# Minibinder design against a DUF5615 family PIN-like protein

The target is a DUF5615 family PIN-like protein from Bacteroidota.

Target sequence: MNFLVDANLPKYFAFFHHPQFSFVSDLDPGMSDTAIWNYALNHDLIILTRDADFFSRSLLATHKPKVVFFRFGNMTLEQMHIFFTENWERIIKAIESNYLVVATPHEINVVI

Starting binder sequence: NNLEGLSPKERKEELKSRAVDFAIKVPAFLKRVKKERPGISLKEFEKEAEEFIVREGLEEQAKLYTKKEMKQLVKNVLNLN

Predicted structure:
């Protein structure tokens, strides 16, 4: 599985220091949401985002990339590291067979 | 309704959050319905969604989506494998 990290997640987050993660900011810092969506679809990338627009697109689209939508408030990088360390395996398992996962500090919901 | 007293920015974010909460609950219910009735028609599936929304008191949240969007949401859940 390979991922496209939206600009609303920290690029220099140590957890994302791996070849599986590509960054919207590296492709085109001014990329529209539609361009990000189509790029992810064409390259078989899972979108990681905090933007509810991608949640809404995934909910209503028929031909679509997979999306993990993160709903967490203000977190320090340390808090984010703990969150990802504890939850990444569950997030991966959830999105492997599904199209839209919502992840919060306390639960992981498969929407569709 | 606790939207009054919020700034325009705060109100926009609250409505987005409510729309997400709604869009978690309704597909979860509909997936259970489909599991029990795999041959259910789209018309009956839409009726199940409408009855769930009323039963759970979600009518106000449902208005955050258009009729067309609700129909597409219900159809997308019906077509899951």
């Amino acid at each position: 599985m390979n991922f496209l990290v939206d600009a609303n997640l920290p690029k220099y987050f140590a957890f994302f220091h791996h070849p599986q993660f590509s960054f919207v900011s590296d492709l085109d810092p001014g990329m529209s949401d539609t361009a990000i969506w189509n790029y992810a679809l064409n390259h078989d990338l899972i979108i990681l985002t905090r933007d509810a627009d991608f949640f809404s697109r995934s909910l209503l689209a028929t031909h679509k990339p997979k999306v993990v939508f993160f709903r967490f408030g203000n977190m320090t990088l340390e808090q984010m590291h703990i969150f990802f360390t504890e939850n990444w395996e569950r997030i991966i398992k959830a999105i492997e067979s599904n199209y839209l996962v919502v992840a919060t500090p306390h639960e992981i919901n498969v929407v569709i | 309704n606790n939207l009054e007293g919020l700034s325009p920015k705060e109100r926009k974010e609250e409505l987005k959050s409510r729309a997400v909460d709604f869009a978690i609950k309704v597909p979860a219910f509909l997936k259970r319905v489909k599991k029990e009735r795999p041959g259910i028609s789209l018309k009956e599936f839409e009726k199940e969604a409408e009855e769930f929304i009323v039963r759970e008191g979600l009518e106000e949240q449902a208005k955050l989506y258009t009729k067309k969007e609700m129909k597409q949401l219900v159809k997308n859940v019906l077509n899951l494998n």

All structures and binding outcomes here are model predictions, and experiments could show something different.

## 1. I to F at position 24

Binder I24, in helix 1, rests against target V102 and N109. Benchmarked against the starting design, which is the initial template, this mutant ranks far lower for predicted binding. The model cannot place it reliably on the target, so its contacts are unknown. A rigid ring may fit poorly here.

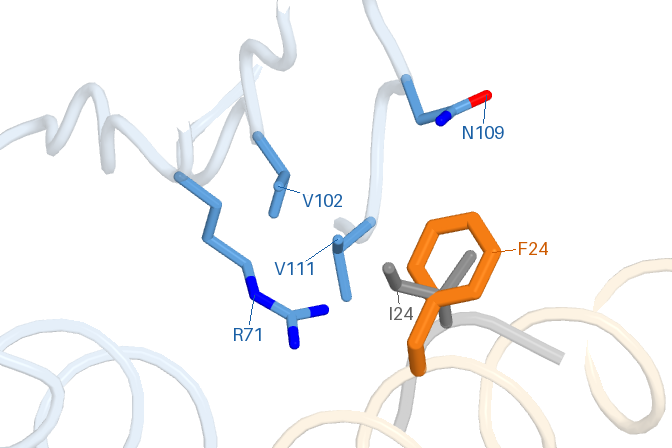
I to F at binder position 24 near target R71, V102, N109 and V111, with the old side chain gray, the new one orange and target residues blue. Each close-up shows one of several predicted models, with close polar atoms joined by dashes; the discussion ignores those that don't recur across predictions.

## 2. K to M at position 31

Binder K31, in helix 1, hydrogen-bonds to the backbone of target V110 and V111. Replacing it with M probably impairs binding severely. M31 only grazes target V111 and I112. It has a similar reach to lysine but no amino group, so the lost hydrogen bonds are the likely cause.

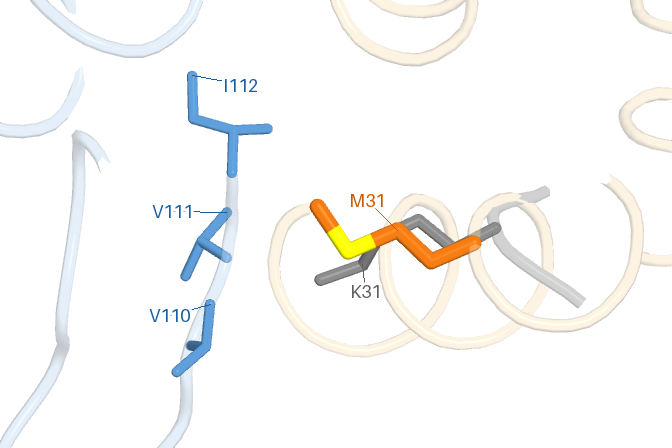
K to M at position 31, with target V110, V111 and I112.

## 3. L to Y at position 73

Binder L73, in helix 4, lies against target L59. With the template as reference, predicted affinity decreases sharply. No trustworthy bound arrangement emerges, leaving no contacts to interpret. Tyrosine may be too bulky for the space leucine fills.

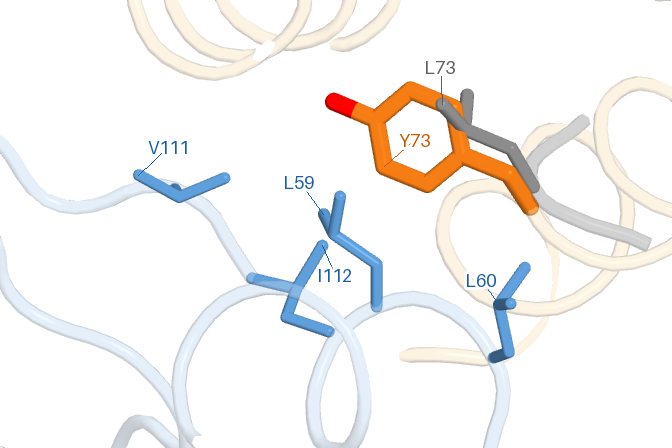
L to Y at position 73, with target L59, L60, V111 and I112.

## 4. V to I at position 20

Binder V20, in helix 1, sits against target F55, F69 and R71. The replacement is predicted to be favorable for binding, and this mutant becomes the template. I20 keeps the same partners, and its extra carbon plausibly fills the space beside the aromatic rings more completely.

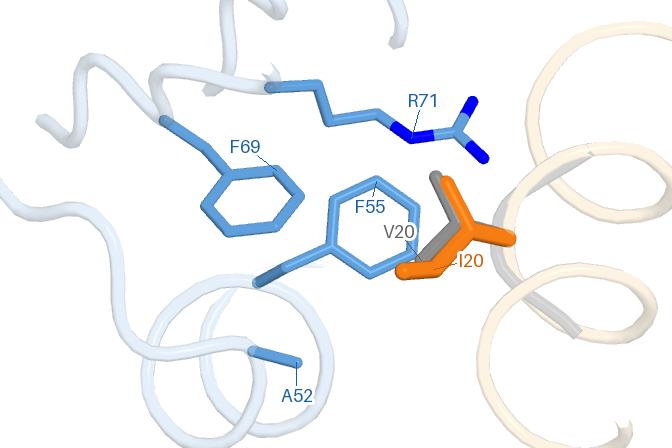
V to I at position 20, with target A52, F55, F69 and R71.

## 5. Y to F at position 65

Binder Y65, in a loop, leans on target L59. With phenylalanine here, modelled binding gets worse, so the template keeps Y65. F65 makes only marginal contact with L59. The hydroxyl may help position the ring in this template, although it shows no hydrogen bond to the target.

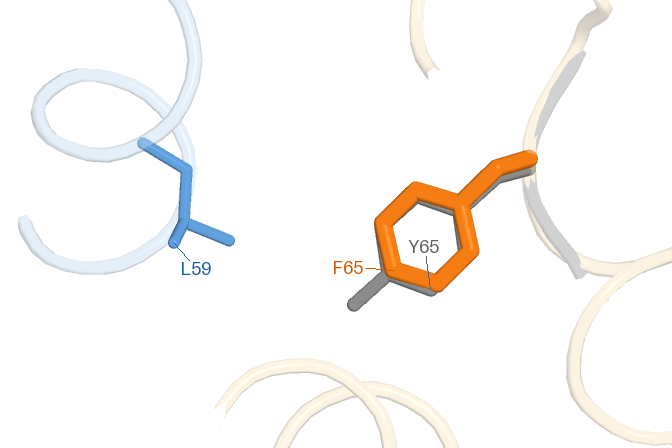
Y to F at position 65, with target L59.

## 6. S to N at position 17

Binder S17, in helix 1, hydrogen-bonds to target R71. Compared with the template, the mutant ranks about equally for predicted binding, and S17 stays. N17 merely brushes R71, which suggests that the hydrogen bond is dispensable, perhaps because binder D21 also engages R71 through a salt bridge.

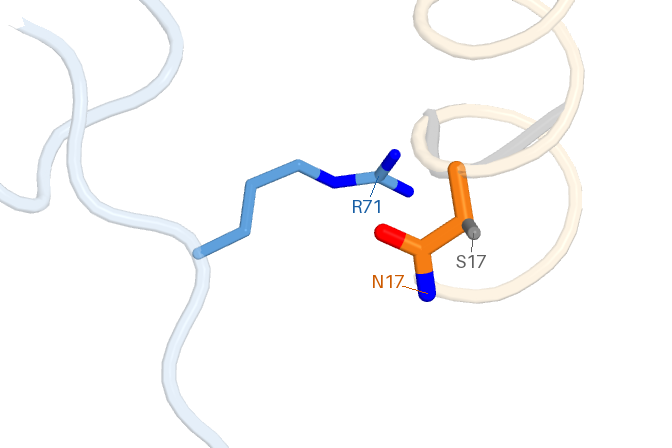
S to N at position 17, with target R71.

## 7. I to E at position 20

Binder I20 contacts target F55, F69 and R71. Glutamate here probably weakens binding greatly. E20 retains those neighbors and adds a salt bridge to R71, but binder Y65 and L73 lose contact with target L59. The ion pair apparently cannot offset the cost of putting a charge against aromatic rings.

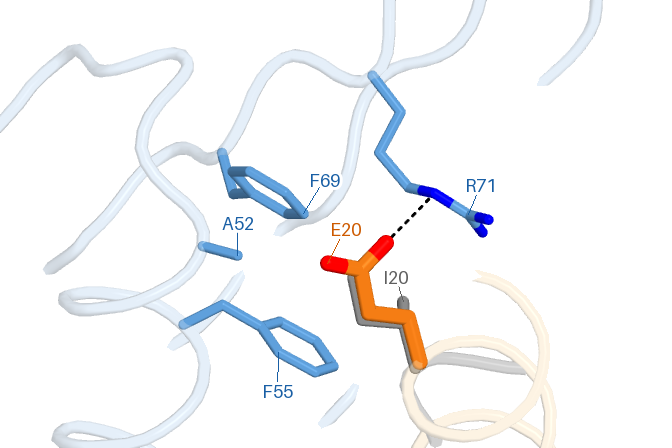
I to E at position 20, with target A52, F55, F69 and R71.

## 8. P to V at position 27

Binder P27, in helix 1, rests on target V111. Predicted affinity increases relative to the template, and V27 is carried forward alongside I20. Valine still meets V111, while binder I24 shifts from target V102 and N109 to F55. Removing proline restores a backbone NH, which may let the helix settle more comfortably against the target.

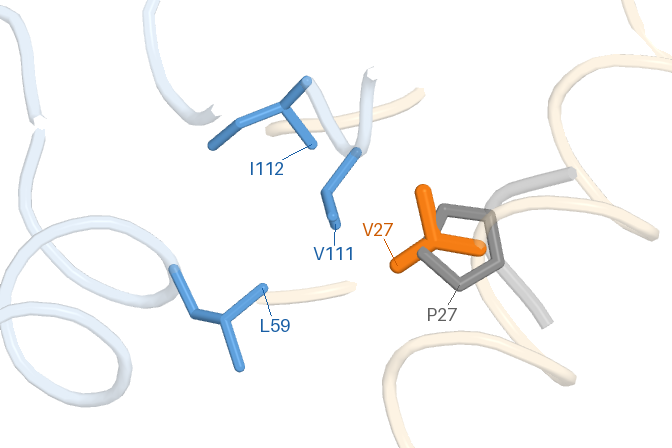
P to V at position 27, with target L59, V111 and I112.

## 9. Y to F at position 65, with V27 present

Binder Y65 still touches target L59 in the new template. This time the replacement is predicted to be roughly neutral for binding, and Y65 is retained. F65 has no lasting contact with the target. The contacts do not explain the difference from mutant 5, but the value of Y65 seems to depend on the rest of the binder.

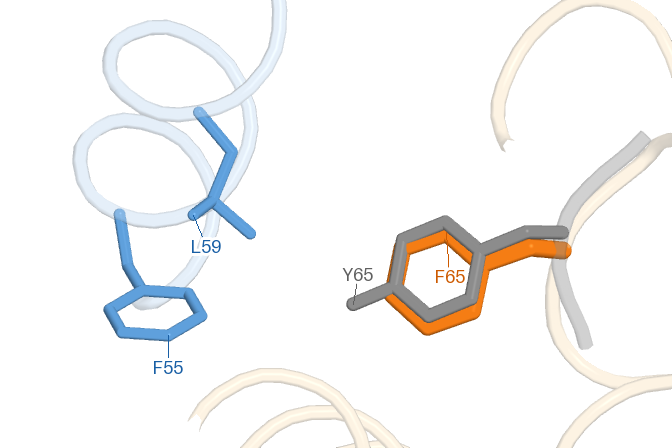
Y to F at position 65, with target F55 and L59.

## 10. N to S at position 76

Binder N76, in helix 4, hydrogen-bonds to the backbone of target L59, L60 and A61. When it becomes serine, computed binding gets worse. S76 bonds only to L59, and binder K31 loses its bond to target V110. Serine is probably too short to reproduce the network that the asparagine amide supports.

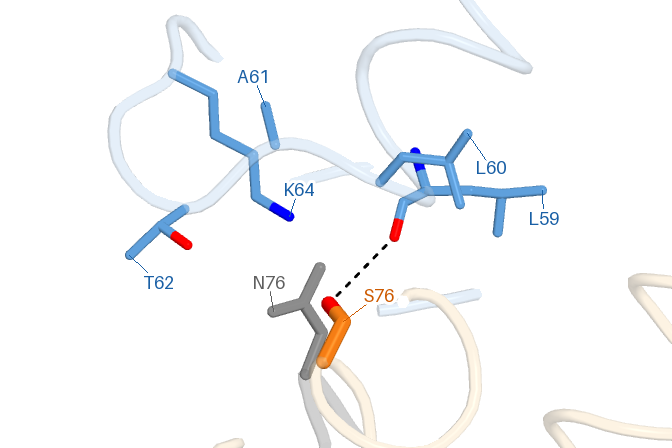
N to S at position 76, with target L59, L60, A61, T62 and K64.

## 11. V to Y at position 77

Binder V77, in helix 4, makes slight contact with target I112. Set against the template, the mutant ranks far lower for predicted binding. Y77 only skims target V111, and binder K31 loses its hydrogen bond to that residue's backbone. The large ring may disturb the neighboring contacts while adding little of its own.

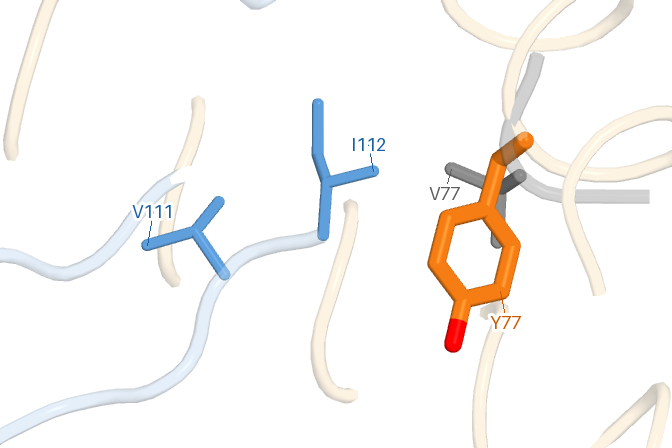
V to Y at position 77, with target V111 and I112.

## 12. I to W at position 24

Binder I24 now lies against target F55. Tryptophan here probably impairs binding. W24 contacts target V102, N109 and V111 instead, and binder I20 gains target A52. However, binder A23 loses F55, and binder K31 loses its bond to V110. As with F24, a rigid ring seems ill suited, though the larger W does less harm on this different template.

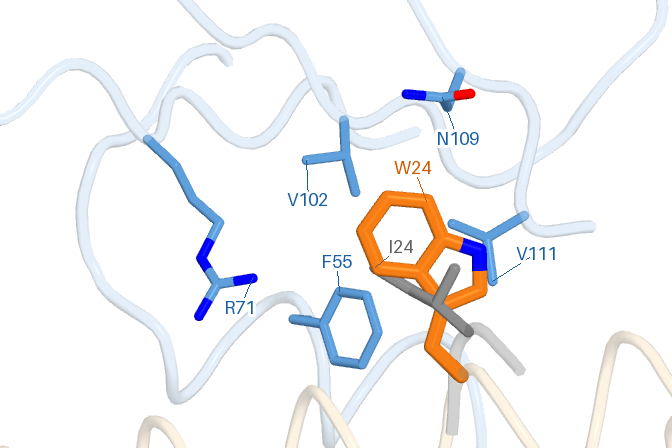
I to W at position 24, with target F55, R71, V102, N109 and V111.

## 13. I to S at position 20

Binder I20 nestles among target F55, F69 and R71. Following its replacement with serine, predicted affinity falls far below the template's. S20 reaches only F55, and a new salt bridge between binder K16 and target D51 does not rescue the mutant. Together with V20 and E20, this suggests the site needs enough nonpolar bulk to fill it.

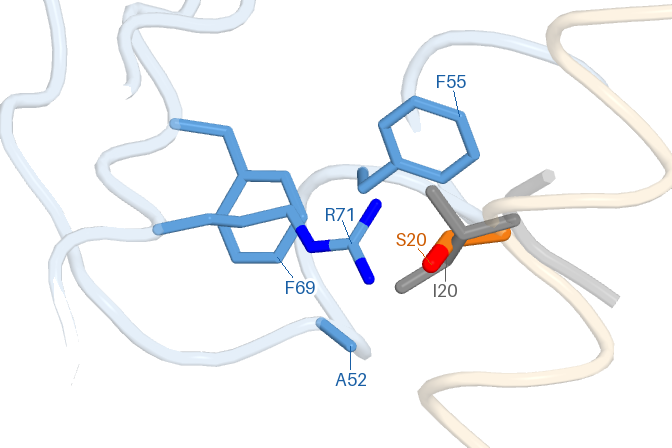
I to S at position 20, with target A52, F55, F69 and R71.

## 14. A to L at position 23

Binder A23, in helix 1, touches target F55. The replacement is predicted to be unfavorable for binding. L23 contacts both F55 and L59, and binder I20 gains target A52, so the contacts do not explain the decline. Leucine may crowd a spot where the helix lies close to the target.

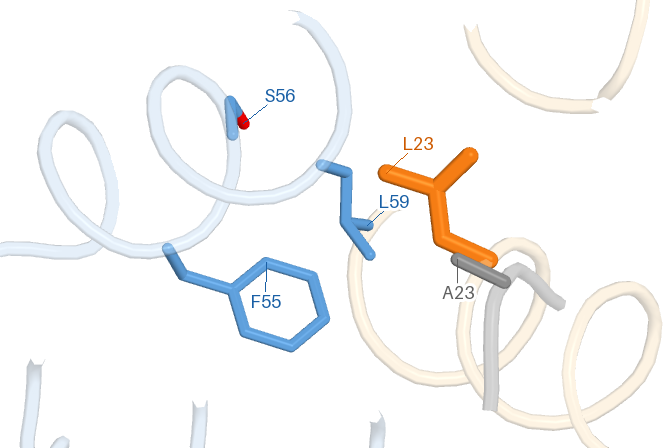
A to L at position 23, with target F55, S56 and L59.

## 15. I to M at position 24

In the template, binder I24 contacts target F55. With methionine, modelled binding stays about where it was, and I24 is kept. M24 holds on to F55 and also reaches target V102, N109 and V111. Its flexible chain presumably adapts where the aromatic rings could not, but the added contacts bring no clear gain.

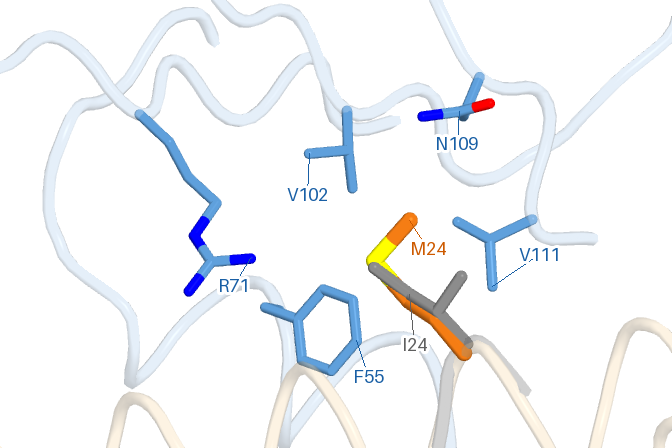
I to M at position 24, with target F55, R71, V102, N109 and V111.

## 16. L to M at position 80

Binder L80, in a loop, rests against target I112. Benchmarked against the template, the mutant ranks about the same for predicted binding, so L80 remains. M80 preserves the contact with I112, suggesting that either nonpolar side chain serves here.

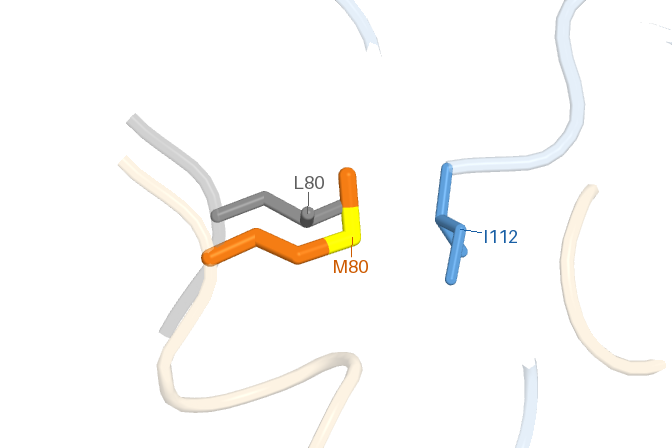
L to M at position 80, with target I112.

## Final design

The best design is mutant 8, which carries V to I at position 20 and P to V at position 27. Its predicted binding is far better than that of the starting design, and its interface is modelled with confidence.

Final binder sequence: NNLEGLSPKERKEELKSRAIDFAIKVVAFLKRVKKERPGISLKEFEKEAEEFIVREGLEEQAKLYTKKEMKQLVKNVLNLN

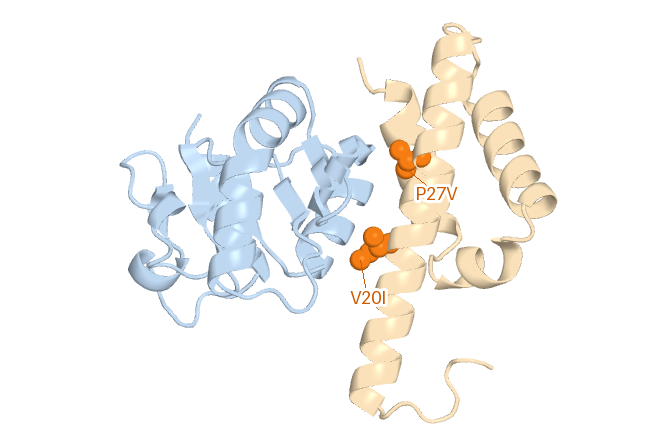
The final complex, with the target pale blue, the binder pale orange and side chains that differ from the start as orange spheres.

## What the predictions favor for this target

Along binder helix 1, the predictions favor well-fitted aliphatic side chains: I20 against target F55, F69 and R71, a small A23 and either I or M at 24 against F55, and V27 against V111. In helix 4, they favor L73 over tyrosine beside target L59.

They also favor polar side chains that reach the target backbone, namely binder K31 for V110 and V111, and N76 for L59, L60 and A61. Binder positions 17 (S or N) and 80 (L or M) are more forgiving, while Y is the safer choice at 65. Binder D21 pairs with target R71, and binder E69 and Q72 contact target L60, but their importance is untested.

The replacements to avoid are E or S at binder position 20, leucine at 23, aromatic rings at 24, 73 or 77, and those that remove backbone hydrogen bonds at 31 or 76. Extra contacts or a new salt bridge do not by themselves mean better predicted binding.